# Mutating a minibinder against YdeP

The target was YdeP, a bacterial protein. Its site combined a largely nonpolar helical surface with a stretch near the N-terminus rich in glycines and basic residues.

Target sequence: MRYIGGKWKAVILIHLIEKKRYNELRKELPMVTERTISLQLKELEEDGLIIRTVHTDKPPLKVEYELTDFGKTLIPLLMNIAQWGKETAEKQDRISVAVGQ

Starting minibinder, 92 residues: DVEEKIAELFREFADEGGDLSTEGIRAFLDKLIEIISEESGVSKEELRKIADKFMEEAAKLAKQNPDNPALFYIALELLTDLLFYFFLEENQ

Predicted structure:
């Protein structure tokens, strides 16, 4: 666990507020490599934060992810920190001076 | 490499048994704040505000989830992820 550099767990959890298929999640996080997203999804599952469901009734296989009840309890904390981070980063980057663009 | 500095901080915290006392968590956060502030230019005062908010919200979660001893450690990782995402990662 614990990892090194560029962890995306918190961002992935925020994107899983609604249940999503693996490919939907990939499209929402195109900056994250397939290897990284797969690895972090595995770690989130091991931490008890998400549920991975494989639907094998018919090809092609569908893999869906959703938050556990415990994972859902972390969302308000994550959203508060993310909102603060977004606002603070905008002040740092001068992105706020481009408001309206 | 800032990612390596953060990874080393987590290894150090884990090697000390992941002290989940208020003092242990504050010590970890103080060191994390130094790294983030130095690499991003965000003031330590701003970062302390979010660290204080984190401590407050994580304590509420711990009270609501007394059977989950790993909760603070998980929450600390998630805080670190978000700080990295907003201040140390180029795309956002």
């Amino acid at each position: 666990m614990r990892y090194i550099g560029g962890k995306w767990k918190a961002v992935i959890l925020i994107h899983l507020i609604e249940k999503k298929r693996y490919n939907e999640l990939r499209k929402e996080l195109p900056m994250v490599t397939e290897r990284t997203i797969s690895l972090q999804l595995k770690e989130l599952e091991e931490d008890g934060l998400i549920i991975r469901t494989v639907h094998t009734d018919k090809p092609p296989l569908k893999v869906e992810y959703e938050l556990t009840d415990f994972g859902k309890t972390l969302i308000p904390l994550l959203m508060n920190i993310a909102q603060w981070g977004k606002e603070t980063a905008e002040k740092q980057d001068r992105i706020s001076v481009a408001v309206g663009q | 490499d800032v990612e390596e500095k953060i990874a080393e901080l987590f290894r150090e915290f884990a090697d000390e048994g992941g002290d989940l006392s208020t003092e242990g968590i504050r010590a970890f956060l103080d060191k994390l704040i130094e790294i983030i502030s130095e690499e991003s230019g965000v003031s330590k005062e701003e970062l302390r505000k979010i660290a204080d908010k984190f401590m407050e919200e994580a304590a509420k979660l711990a009270k609501q989830n007394p059977d989950n001893p790993a909760l603070f450690y998980i929450a600390l990782e998630l805080l670190t992820d978000l700080l990295f995402y907003f201040f140390l990662e180029e795309n956002q």

The binder's helix 4 ran across target K7, K9 and A10 and reached I81, W84 and G85, while helix 3 lay along target T73, L77 and W84. All structures and binding effects described here were computed, not measured. Each variant was built on the best design so far, the incumbent, and compared with it. Mutations always refer to the binder.

## 1. D81Y

Binder D81 rested against target K7 and hydrogen-bonded to the backbone of K9 and A10. With tyrosine, the design was predicted to bind far worse. The ring lay against target G5 and G6, and the whole binder shifted. A small carboxylate suits exposed backbone amides near the start of a helix, a role tyrosine probably could not fill.

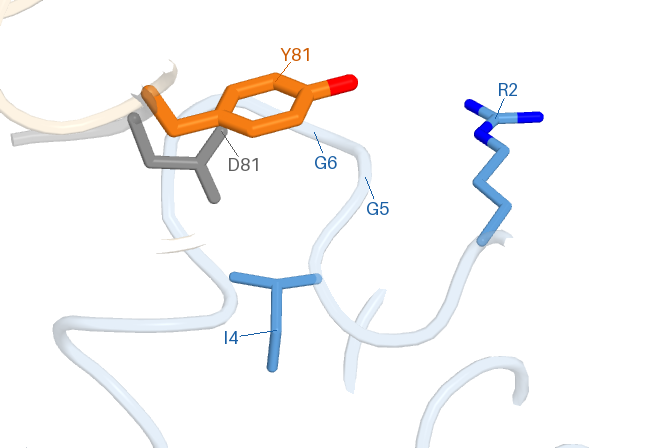
D81Y near target R2, I4, G5 and G6, with the old binder laid onto the new pose (old side chain gray, new one orange, target residues blue). Each close-up shows one of several predicted models, with close polar atoms joined by dashes; the text follows the consensus of the predictions, so the two can differ.

## 2. L82E

Binder L82 sat among target A10, L78 and I81. Predicted binding was far worse with glutamate, and the binder could no longer be placed reliably. The likely cause was the cost of burying a charge among nonpolar side chains.

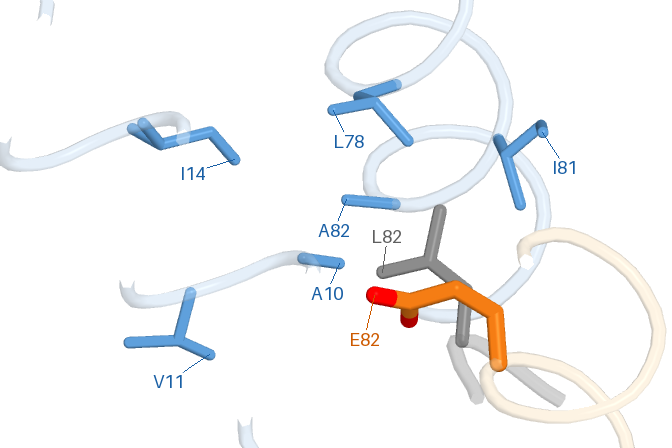
L82E with target A10, L78 and I81.

## 3. F86Q

The ring of binder F86 covered target A82, G85 and K86. The glutamine variant was predicted to bind much worse and had no dependable pose. Glycine leaves a shallow hollow on a helix, which a flat ring presumably covered better than a flexible amide.

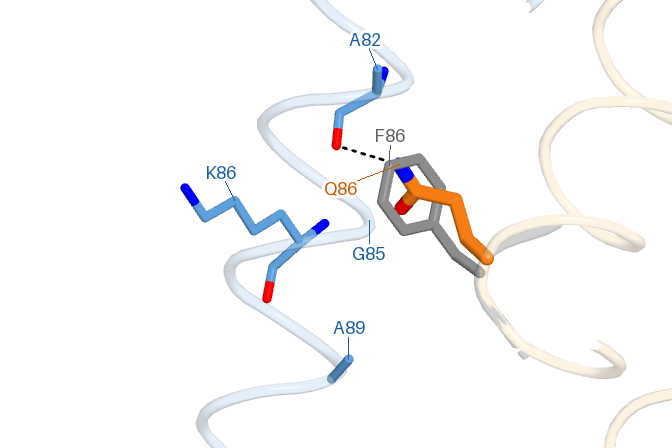
F86Q with target A82, G85, K86 and A89.

## 4. E57M

On helix 3, binder E57 leaned on target L77. Methionine was predicted to bind better, and this variant became the incumbent. M57 kept target L77 and added N80, although binder L61 lost touch with target L74. A nonpolar chain was probably a better neighbour for leucine than a carboxylate had been.

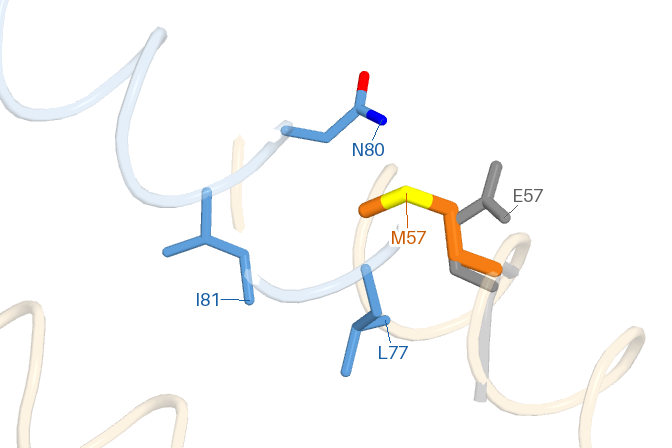
E57M with target L77, N80 and I81.

## 5. N68Q

Binder N68, in the loop before helix 4, touched target F70. Lengthening it by a methylene made predicted binding worse. Q68 still met F70 and new contacts appeared elsewhere, but binder D81 lost its hydrogen bond to the target K9 backbone. That distant loss may have mattered; the local contacts offered no explanation.

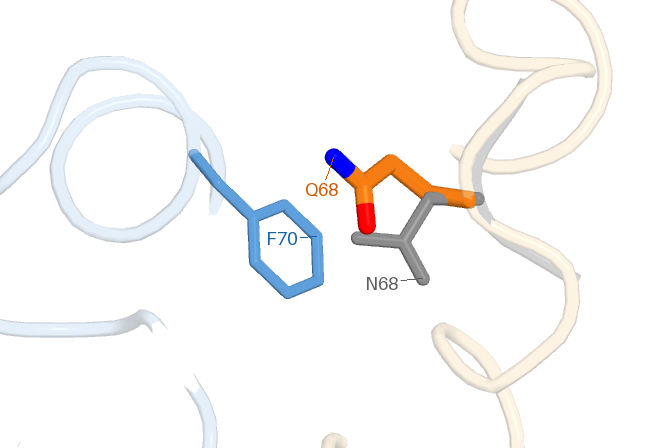
N68Q beside target F70.

## 6. L82F

This mutation put a ring where binder L82 met target A10, L78 and I81. The variant was predicted to bind far worse. F82 lay against target I81, W84 and G85, the pose moved, and binder L78 came away from target K9 and L13. Taken with L82E, this suggested a pocket selective for size as well as nonpolar character.

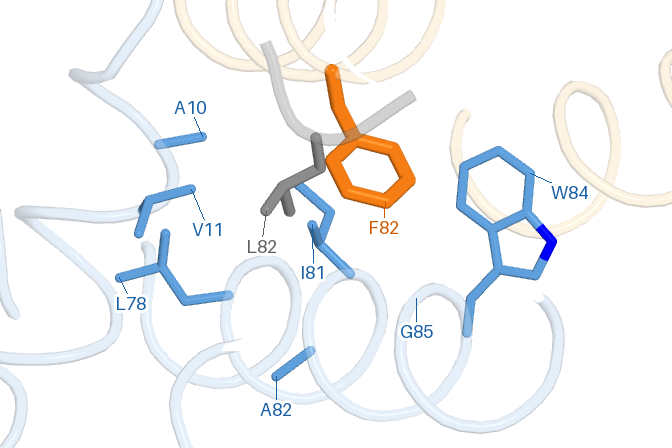
L82F with target A10, L78, I81, W84 and G85.

## 7. D1N + E3S + E77L + L83I

In the incumbent, binder D1 and E3 had no consistent target contact, E77 formed a salt bridge with target K9 close to D47, and binder L83 touched target W84. Together the mutations were predicted to bind far worse, and no trustworthy pose emerged. Losing the salt bridge or placing a β-branched residue against W84 could have been responsible, but neither was tested alone.

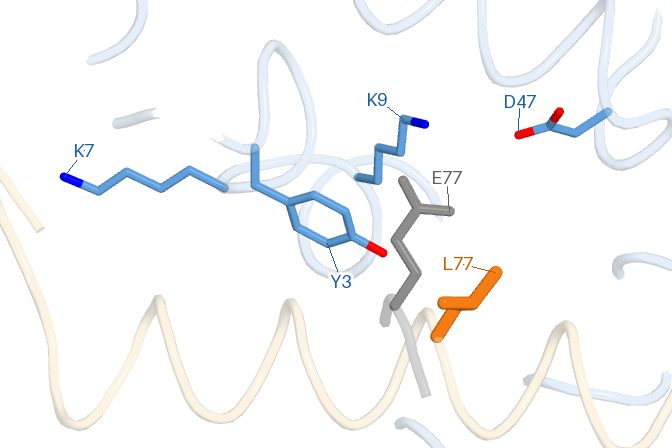
E77L with target Y3, K7, K9 and D47.

## 8. A58L

Binder A58, on helix 3, only grazed target L77. The leucine variant was predicted to bind better and was carried forward. L58 itself made no persistent target contact, yet binder M57 reached target P76, binder L61 regained target L74, and binder N65 replaced N68 against target F70. The benefit may have been indirect, through the seating of helix 3.

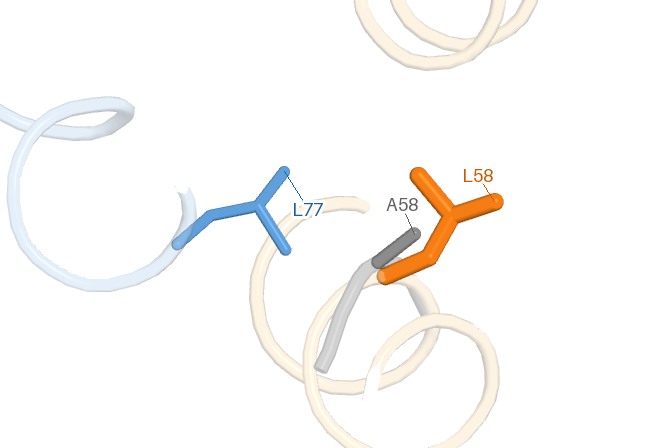
A58L beside target L77.

## 9. I74W

Binder I74, on helix 4, contacted target F70. Tryptophan gave worse predicted binding, even though it reached target K9, L44, D47, L49 and F70. The contacts that had arrived with A58L all disappeared, so the bulky ring may have won its space at the expense of helix 3 and the following loop.

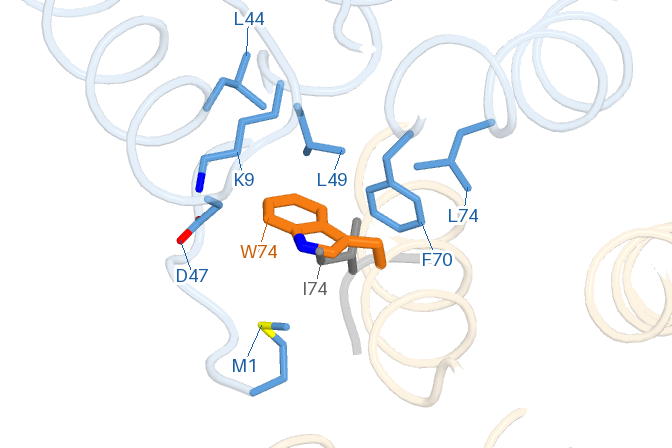
I74W with target K9, L44, D47, L49 and F70.

## 10. E77R

Binder E77 paired with target K9 but also sat near the like-charged D47. With the charge reversed, the design was predicted to bind worse. R77 merely brushed target Y3, and binder D81 lost its hydrogen bonds to the target backbone. The attraction to K9 apparently outweighed any repulsion from D47.

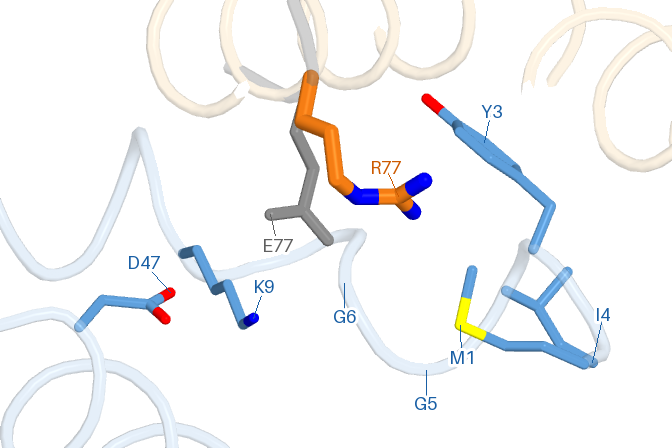
E77R with target Y3, K9 and D47.

## 11. E46D + N68Q + F84R + E89P

Binder E46 hydrogen-bonded to target W84 and T88, and binder N68 skimmed target F70. Binder F84 lay against target K7, with which binder E89 formed a salt bridge. The combination was predicted to bind better and became the incumbent.

D46 made a salt bridge with target K91 and, through its backbone, a hydrogen bond to W84. Q68 settled against target F70, while P89 gave up the bridge to target K7. R84 retained the K7 contact and hydrogen-bonded to target Y3 and the backbone of G5 and G6. Elsewhere, binder N65 and Y73 gained hydrogen bonds to target T73 and the Y3 backbone, respectively.

Arginine suits a loop with exposed carbonyls, making R84 a plausible contributor, but no single mutation could be credited. N68Q, unfavorable alone earlier, may have been either outweighed or better suited to this background.

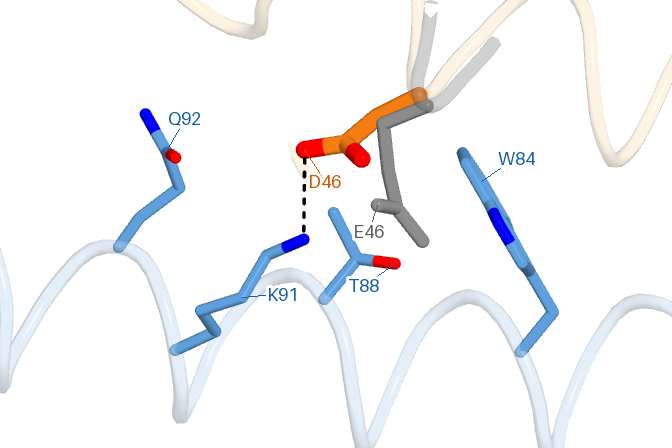
E46D with target W84, T88, K91 and Q92.

## 12. L88F

Just past helix 4, binder L88 hydrogen-bonded to target K7 through its backbone. Predicted binding was about the same with phenylalanine, and the incumbent stayed. The bond survived, as expected of an interaction that did not use the side chain.

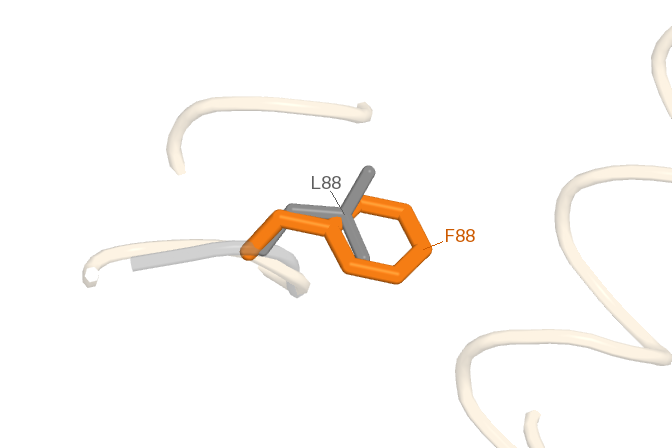
L88F, with no target residue close enough to be drawn.

## 13. D81K

Binder D81 now touched target K7 and hydrogen-bonded to the K9 backbone. Lysine was predicted to bind far worse. It contacted target Y3 and K9 and found new backbone partners in I4 and G6, but the original bond was gone. As with tyrosine, the missing carboxylate seemed the likeliest cause, perhaps compounded by placing a positive charge near target K7 and K9.

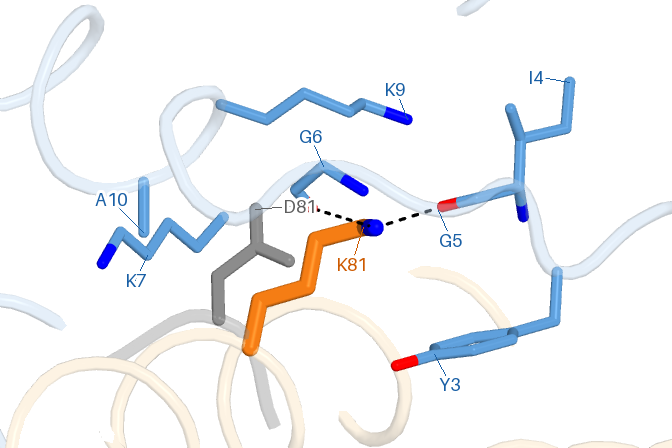
D81K with target Y3, I4, G6, K7 and K9.

## 14. E90N

Binder E90, in the C-terminal tail, made only glancing contact with target K7. Asparagine left predicted binding essentially unchanged and was not kept. N90 was just as marginal, suggesting that this position contributed little.

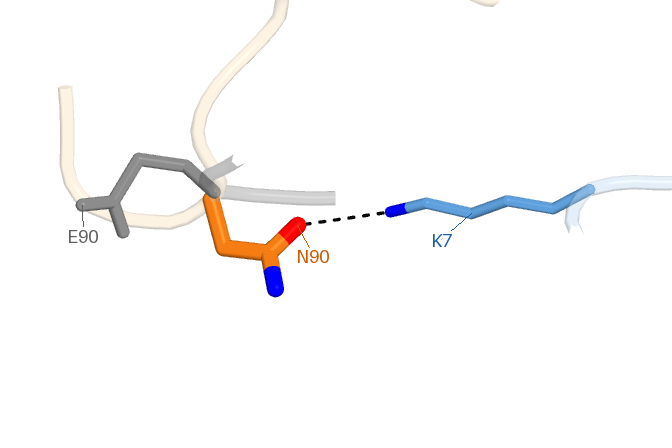
E90N beside target K7.

## 15. Y85R

Binder Y85 lay against target W8 and V11. The arginine variant was predicted to bind worse, although it kept both contacts and added a hydrogen bond to the target K7 backbone. An aromatic face probably matched this nonpolar patch better than a charged chain did.

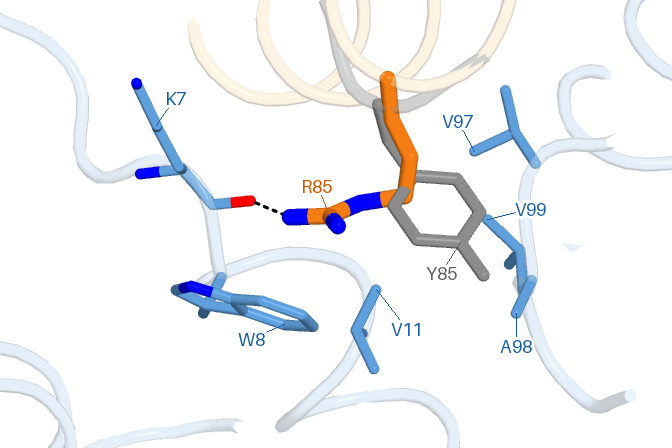
Y85R with target K7, W8 and V11.

## 16. L61Q

On helix 3, binder L61 nestled among target T73, L74 and L77. Glutamine made predicted binding far worse. Q61 hydrogen-bonded to the T73 backbone but left both target leucines, and the polar bond apparently could not repay the lost hydrophobic packing.

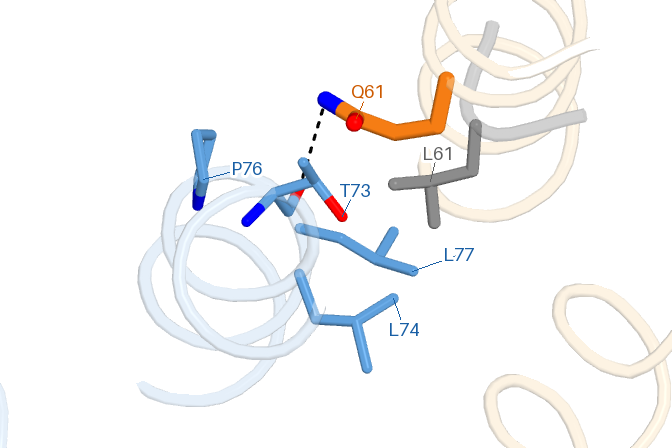
L61Q with target T73, L74, P76 and L77.

## 17. I6T + D46E + F87W + Q92E

Binder I6 touched target Y3, and binder D46 engaged target W84 and K91. Binder F87 covered target W84, T88 and A89, while binder Q92 lightly met target K7, W8 and M31. This set was predicted to bind far worse.

W87 kept the same partners, but T6 and E92 had no lasting contact, and E46 lost the salt bridge and hydrogen bond. Binder L83 also parted from target W84. Weaker interactions around target Y3 and W84 were plausible causes, though the mutations' effects could not be separated.

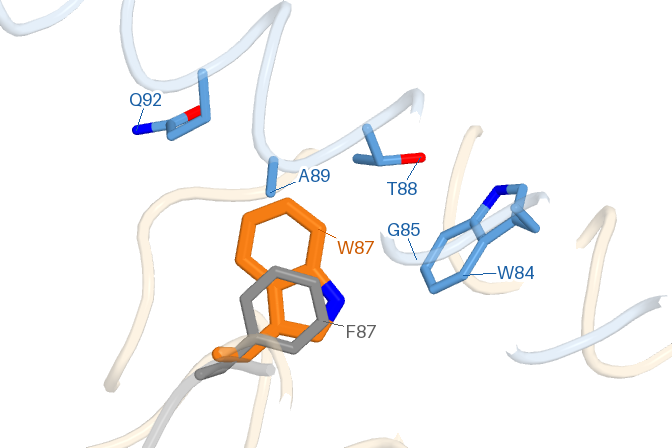
F87W with target W84, G85, T88 and A89.

## The final design and what YdeP wants

The best design was variant 11, carrying E46D + E57M + A58L + N68Q + F84R + E89P. It was predicted to bind far better than the starting design, with a confidently modelled interface.

Final sequence: DVEEKIAELFREFADEGGDLSTEGIRAFLDKLIEIISEESGVSKEDLRKIADKFMEMLAKLAKQNPDQPALFYIALELLTDLLRYFFLPENQ

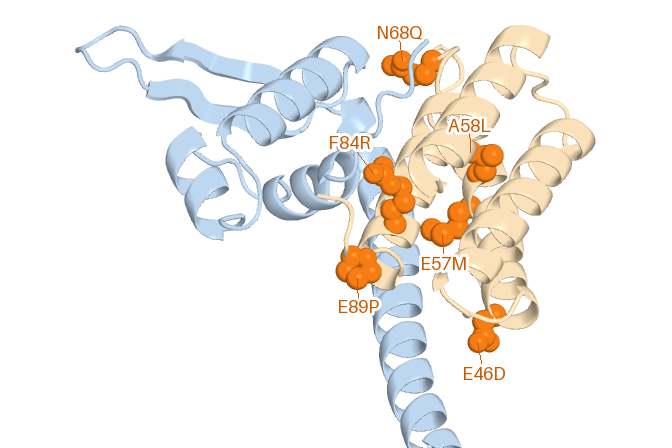
The final complex, with the target pale blue, the binder pale orange and side chains that differ from the start as orange spheres.

The predictions favored a closely fitted hydrophobic face on binder helix 4: leucine at 82 against target A10, L78 and I81, an aromatic ring at 85 against target W8 and V11, and another at 86 over target G85. On helix 3 they favored nonpolar M57 and L61 around target L77, with L58 as likely indirect support.

Near target K9, the preferred binder residues were acidic: aspartate at 81 for the backbone and glutamate at 77 for the side chain. Binder R84 at the target's N-terminal loop and binder D46 near target K91 were supported only as part of a group. Binder positions 88 and 90 tolerated the substitutions tried.

The predictions argued against polar or charged groups on the nonpolar patches, larger rings at binder 74 and 82, and replacing the acids at 77 and 81. New contacts or hydrogen bonds did not compensate when they displaced well-matched packing or the acidic anchor.